User: How does this starting nanobody sit on its target, holo-[acyl-carrier-protein] synthase from an unclassified Helicobacter?

Target: MFEVGIDLIHISRIKDASLKYGEHFLRRFLNEDELKLVTLESNINYQKVAGVWALKEACAKALKTGIGRELSFHDMVYFKTSSAPNLTLSPRALEKFKVKKISVSLSHDKDLLIAICNIFKD

Starting binder: DVQLQASGGGSVQAGGSLRLSCVASQNIFRNAVMGWYRQVPGSQRERVALIGRTDTYYAGSVEGRFTISRDNAKNSIYLQMNNLKPEDSAVYYCRAFITDEYWGQGTQVTVSS

Computed backbone of the complex, before any changes:
């Protein structure tokens, strides 16, 4: 069964929240490895931060759930291969949602960023 | 592509132990989910144990008896199976999930009364 989720966000909204609430905001949806991927020498790349946020939101939509008890931000793990974005799942989320494949993509133009997540599941 | 090689199956009496191994052909992404599934003829594969970076998840029927472990330096996962029961007899398959699933060949476990 194929499912799709899409999320559209303004990068500036994520930047403003990050500046206002600091690292506490980032750690609500990023693990340590993800923080390293969005940071260069202590400088945060807010386009990358917005990308990870939008990917995790798109994934939750593809799984037809909200982010909360059934699927947390930390059940979804962002990483890169050859500069391409990827998303994987925690063991409990993989088993709960019976996921067989995840495919993601990002695009942005100026302040707008869109994420798409395709999921093949049982 | 990730290729998985499972081994360690065999025959034991009830109450005995076995250790399954699964070796991946390339470095395992540290957040990849690895696991063991089993299948008896005429049934669907069922989850036995999963392991992520630091967390594990077990089927209720094996919890307390089986332990999954991971050695990223050796590109390997293991399943220590203790206090084996005839109901544990099955073909055991290892699985890796990164963004897609990969399956190894099965290894037969047979537990006699």
């Amino acid at each position: 069964m194929f499912e799709v989720g899409i999320d559209l966000i303004h990068i500036s909204r994520i930047k403003d929240a990050s500046l206002k609430y600091g690292e506490h905001f980032l750690r609500r949806f990023l693990n340590e490895d993800e923080l390293k991927l969005v940071t260069l020498e202590s400088n945060i790349n807010y386009q990358k931060v917005a990308g990870v946020w939008a990917l995790k939101e798109a994934c939750a939509k593809a799984l037809k759930t909200g982010i909360g008890r059934e699927l947390s931000f930390h059940d979804m793990v962002y990483f890169k291969t050859s500069s391409a974005p990827n998303l994987t799942l925690s063991p409990r989320a993989l088993e709960k949602f019976k996921v067989k494949k995840i495919s993601v993509s990002l695009s942005h133009d100026k302040d707008l960023l869109i994420a798409i997540c395709n999921i093949f599941k049982d | 592509d990730v290729q998985l090689q499972a081994s360690g199956g065999g025959s034991v009496q009830a109450g005995g132990s076995l250790r399954l191994s699964c070796v991946a052909s390339q470095n395992i992404f540290r957040n990849a989910v690895m696991g063991w599934y089993r299948q008896v003829p005429g049934s669907q594969r069922e989850r036995v144990a999963l392991i992520g970076r630091t967390d594990t998840y077990y089927a209720g029927s094996v919890e307390g008896r089986f332990t999954i472990s991971r050695d990223n330096a050796k590109n390997s996962i293991y399943l220590q199976m203790n206090n084996l029961k005839p109901e544990d007899s099955a073909v055991y398959y290892c699985r890796a999930f990164i963004t897609d699933e990969y399956w190894g060949q099965g290894t037969q476990v047979t537990v006699s009364s």

Advisor: All structures and outcomes here are computed, not measured. Numbering runs sequentially along each chain, without an antibody scheme.

In the binder's CDR3 loop, Phe97 nestles among target Leu94, Val99, Lys100, Lys101 and Ile102. Binder Ile98 and Thr99 meet target Phe79, while Thr99 and Glu101 form backbone hydrogen bonds with a target strand. CDR1 touches target Val77 and Phe79, and CDR2 rests on target Pro91. Salt bridges join binder Arg30 and Arg53 to target Asp33, binder Arg47 to target Glu95, and binder Asp100 to target Lys101. Each variant is compared with the baseline, the best design so far.

User: Do asparagine in place of Leu50 and methionine in place of Gly52 strengthen the binder's hold?

Advisor: No, predicted binding gets weaker. Met52 reaches target Val77 and Pro91, but Asn50 only grazes that proline, and binder Asp55 loses it. The new packing may not repay what is lost.

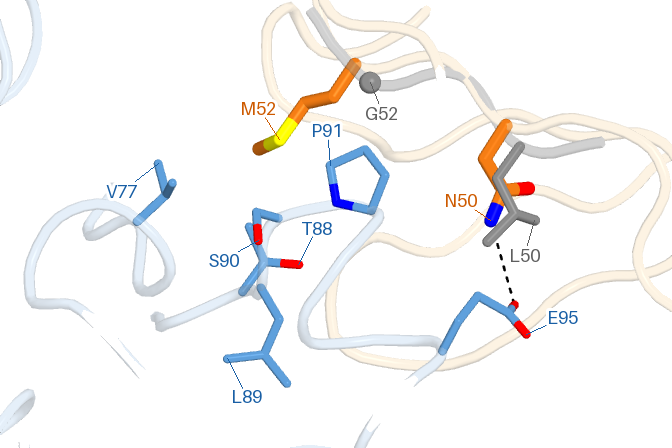
Asn50 and Met52 near target Val77 and Pro91, with old side chains gray, new ones orange and target residues blue. Dashes in these pictures mark polar contacts in a single prediction; some don't hold up in repeat predictions, and the text doesn't count them.

User: Is the variant with glutamate in place of Phe97 and serine in place of Ile98 worth pursuing?

Advisor: No, it is predicted to bind worse. Of the ring's target partners, Glu97 keeps only Leu94. Ser98 hydrogen-bonds to target Thr88 but gives up Phe79, and the binder shifts. Losing hydrophobic bulk is a plausible cause, though the two mutations cannot be separated.

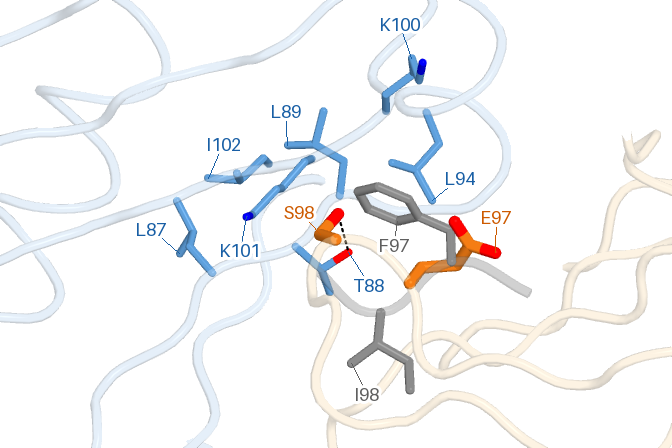
Glu97 and Ser98 near target Thr88, Leu94 and Ile102.

User: Were the binder to carry glycine in place of Arg53, how would it fare?

Advisor: Likely far worse than the baseline. Arg53 pairs with target Asp33, whereas the variant has no reliable modelled placement. Glycine removes the charge and may also loosen the loop, so the salt bridge need not be the explanation.

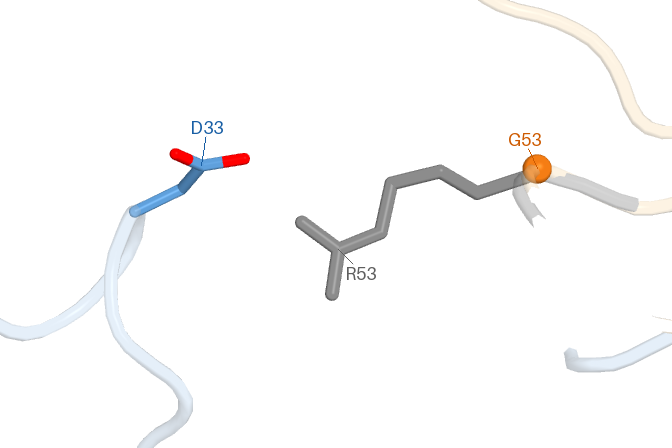
Gly53 near target Asp33, with the variant laid onto the baseline's pose.

User: Does serine in place of Phe97 undermine the baseline or build on it?

Advisor: It severely undermines predicted binding, leaving the binder's position uncertain. A small polar side chain probably cannot fill the ring's space between target Leu94 and Ile102.

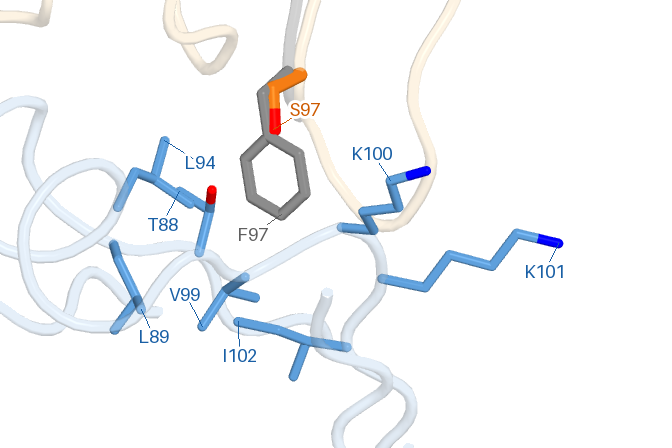
Ser97 near target Leu94, Val99 and Ile102.

User: Would arginine in place of Asn31 make a stronger or a weaker candidate?

Advisor: Neither; the prediction is about equivalent. Asn31 lies against target Val77, and Arg31 against target Phe79 instead, apparently an even trade. The starting design remains the baseline.

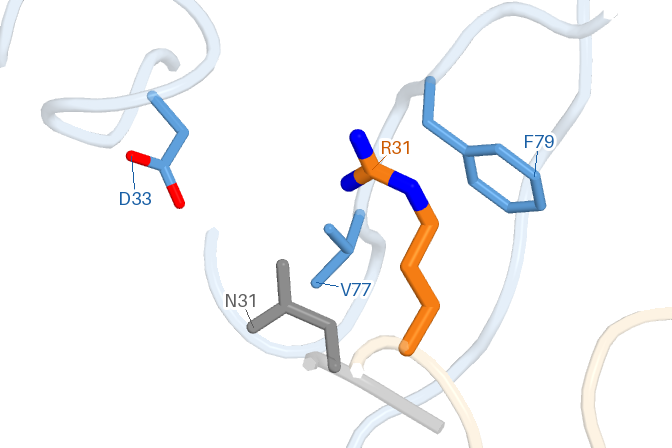
Arg31 near target Asp33, Val77 and Phe79.

User: Do isoleucine in place of Gly52 and histidine in place of Asp55 bring a gain in affinity?

Advisor: No, predicted affinity falls sharply. In the baseline, Gly52 brushes target Pro91 and Asp55 leans on it. Larger residues might crowd this spot, but there is no dependable pose to confirm that.

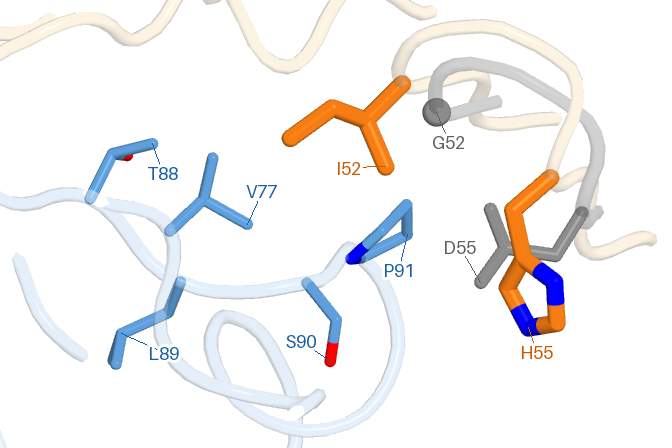
Ile52 and His55 near target Val77 and Pro91.

User: Does methionine in place of Leu50 strengthen the hold?

Advisor: No, predicted binding stays roughly where it is. Met50 keeps target Pro91 and adds Leu94, while binder Arg53 picks up target Asn31. Another flexible hydrophobic residue seems acceptable, but the extra contacts bring no clear benefit, and Leu50 stays.

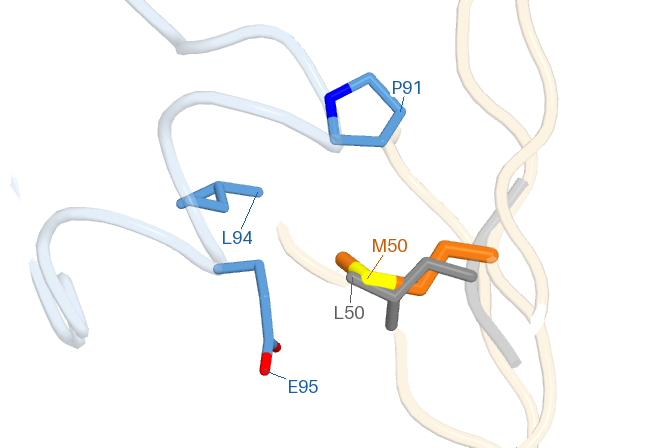
Met50 near target Pro91, Leu94 and Glu95.

User: Is the variant with lysine in place of Thr99 and aspartate in place of Glu101 worth pursuing?

Advisor: No, it is expected to bind far worse. Lys99 keeps the backbone bond to target Ile102 but leaves Phe79 and Asn86. The shorter Asp101 loses its backbone bond and most of its contact with target Lys100. Binder Arg95 and Phe97 also let go of target Val99, suggesting that the disturbance spreads along CDR3.

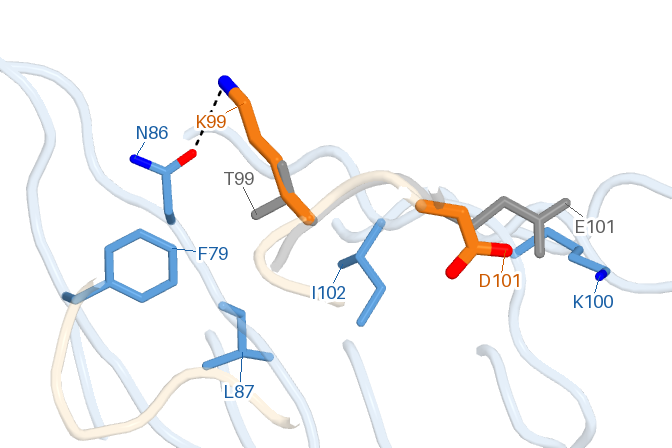
Lys99 and Asp101 near target Phe79, Asn86 and Lys100.

User: Were the binder to carry lysine in place of Arg30, how would it fare?

Advisor: Likely better, so Lys30 enters the baseline. Both positive residues form a salt bridge with target Asp33, and the contacts do not explain the predicted gain.

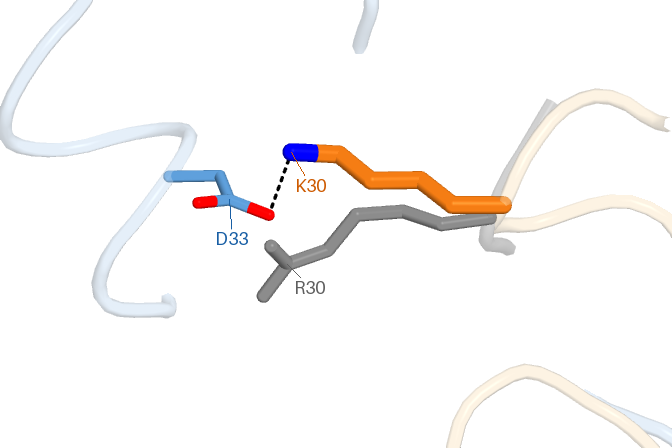
Lys30 near target Asp33.

User: Does leucine in place of Phe97 build on this baseline or undermine it?

Advisor: It badly undermines predicted binding, and no trustworthy pose emerges. Leucine is hydrophobic too, so the site beside target Leu94 and Ile102 probably needs the size or flat shape of the ring.

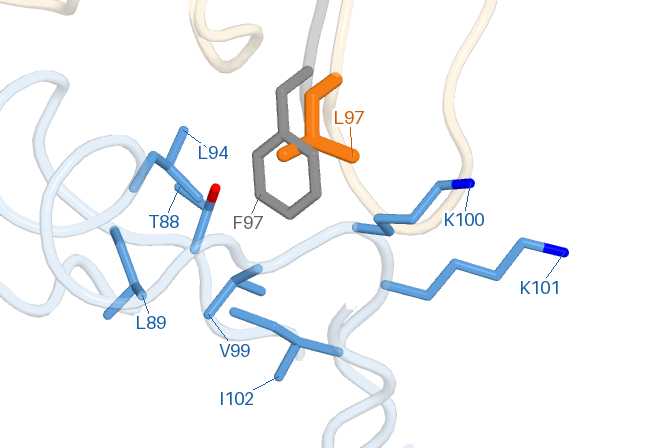
Leu97 near target Leu94, Val99 and Ile102.

User: Would leucine in place of Gly52 and threonine in place of Asp55 make a stronger or a weaker candidate?

Advisor: Much weaker, the prediction suggests. Both original residues sit by target Pro91, but the variant's contacts cannot be assigned. The loop may need glycine's compactness or backbone freedom, although losing Asp55 could also matter.

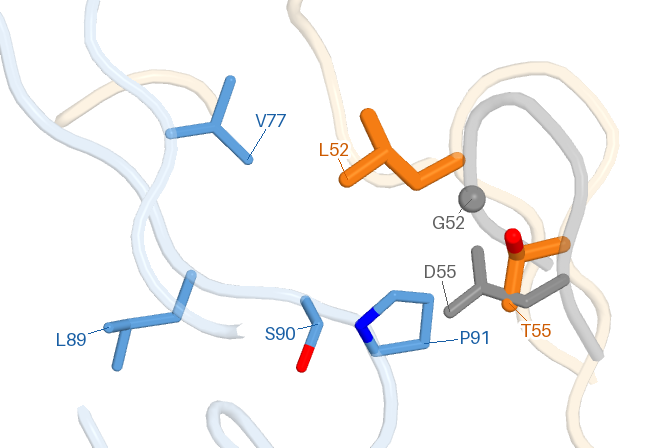
Leu52 and Thr55 near target Val77 and Pro91.

User: Do aspartate in place of Gly52 and alanine in place of Thr99 raise affinity?

Advisor: No, they greatly reduce predicted affinity, and the binder finds no convincing position. Aspartate would put a charge near nonpolar target Pro91, while alanine trims a side chain that meets target Phe79 and Asn86. Either could be responsible.

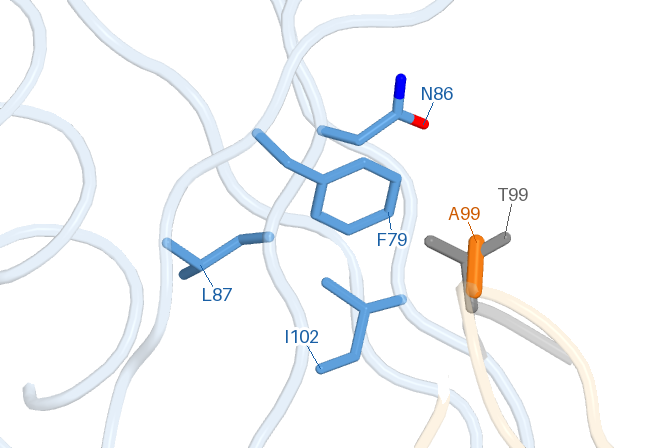
Ala99 near target Phe79, Asn86 and Ile102.

User: Does glutamate in place of Thr99 strengthen the hold?

Advisor: No, modelled binding gets far weaker. The backbone bond to target Ile102 survives, but this position's packing against Phe79 and Asn86 goes. Binder Arg95 loses its bond to target Val99, and CDR1 contacts rearrange. A new salt bridge from binder Glu101 to target Lys100 apparently cannot compensate. Compact threonine seems to fit better than a long, charged side chain.

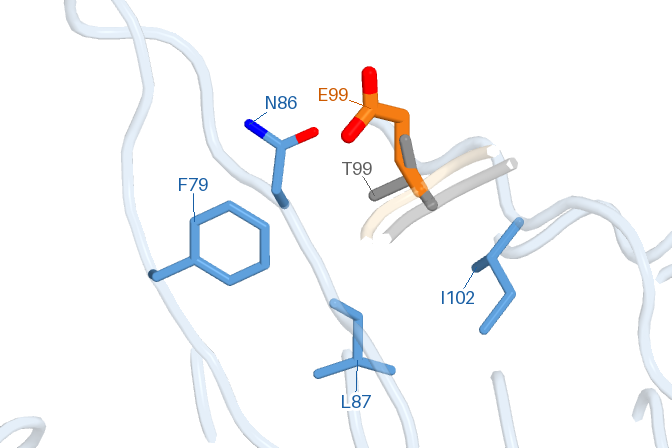
Glu99 near target Phe79, Asn86 and Ile102.

User: Is the variant with proline in place of Phe29 and aspartate in place of Tyr57 worth pursuing?

Advisor: Yes, it is predicted to bind better, and both mutations join the baseline. Pro29 largely gives up the contact with target Phe79, while Asp57 settles against target Pro91, which tyrosine only skims. That closer fit may help, or proline may stiffen CDR1 usefully; neither mutation is tested alone.

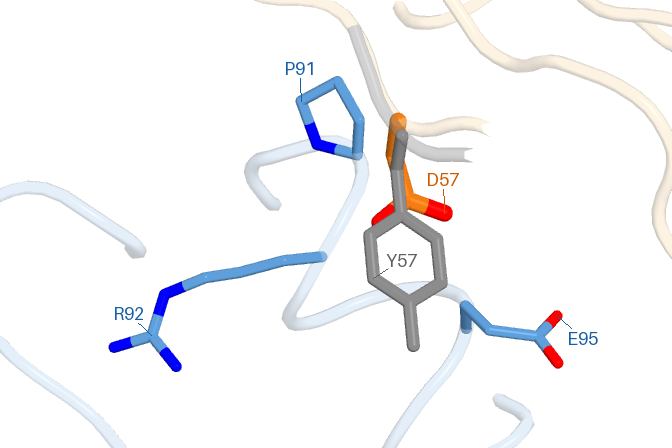
Asp57 near target Pro91, Arg92 and Glu95.

User: Were the binder to carry tyrosine in place of Asn31 and asparagine in place of Arg53, how would it fare?

Advisor: Likely better than the baseline, and both are carried forward. Tyr31 spans target Val77 and Phe79, where Asn31 reaches only the valine. Asn53 gives up the salt bridge to target Asp33, so that pairing appears dispensable here. An aromatic ring plausibly suits the hydrophobic patch, but the predicted gain belongs to the pair.

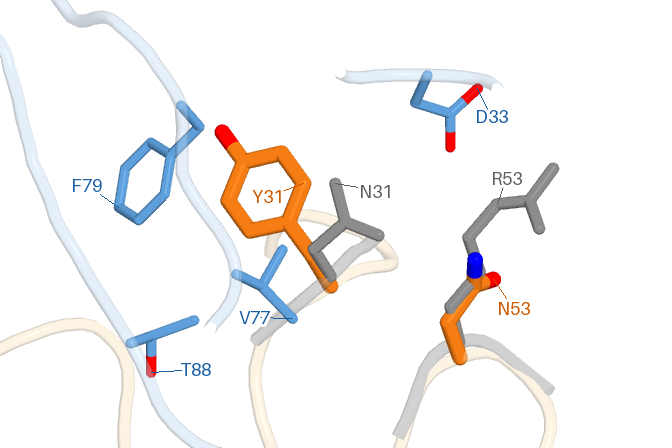
Tyr31 and Asn53 near target Asp33, Val77 and Phe79.

User: Does histidine in place of Leu50 undermine the baseline or build on it?

Advisor: It strongly undermines predicted binding, so Leu50 stays. His50 makes only glancing contact with target Pro91, Leu94 and Glu95, and binder Asp57 comes off that proline too. A rigid, polar ring seems to suit this surface less well than leucine or methionine.

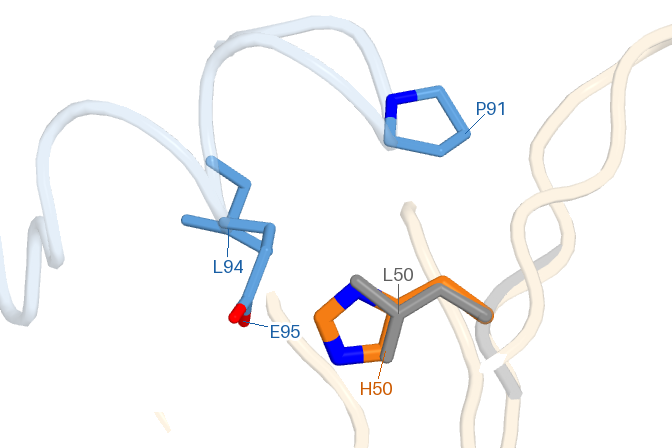
His50 near target Pro91, Leu94 and Glu95.

User: Which design comes out best overall?

Advisor: The one carrying Pro29, Lys30, Tyr31, Asn53 and Asp57. It is predicted to bind far better than the start, with a confidently modelled interface.

Final binder: DVQLQASGGGSVQAGGSLRLSCVASQNIPKYAVMGWYRQVPGSQRERVALIGNTDTDYAGSVEGRFTISRDNAKNSIYLQMNNLKPEDSAVYYCRAFITDEYWGQGTQVTVSS

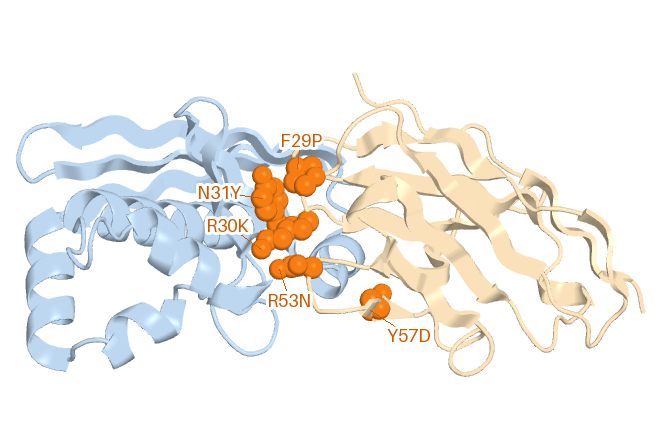
The whole final complex, with the target pale blue, the binder pale orange and side chains that differ from the start as orange spheres.

User: What does this target want from a binder?

Advisor: The predictions favor a CDR3 with Phe97 filling the site by target Leu94 and Ile102, hydrophobic Ile98 and compact Thr99 against target Phe79, and intact backbone bonds to target Lys100 and Ile102. Around that core, they favor leucine or methionine at binder position 50 against target Pro91, and lysine at binder position 30 facing target Asp33. Binder Tyr31 with Asn53, and Pro29 with Asp57, are supported as pairs. The salt bridges from binder Arg47 and Asp100 persist, but their importance is untested.

On the binder, the predictions argue against smaller nonaromatic residues at 97, long charged ones at 99, polar ones at 50 and glycine at 53. They also favor keeping Gly52, with the caveat that every replacement there comes alongside another mutation.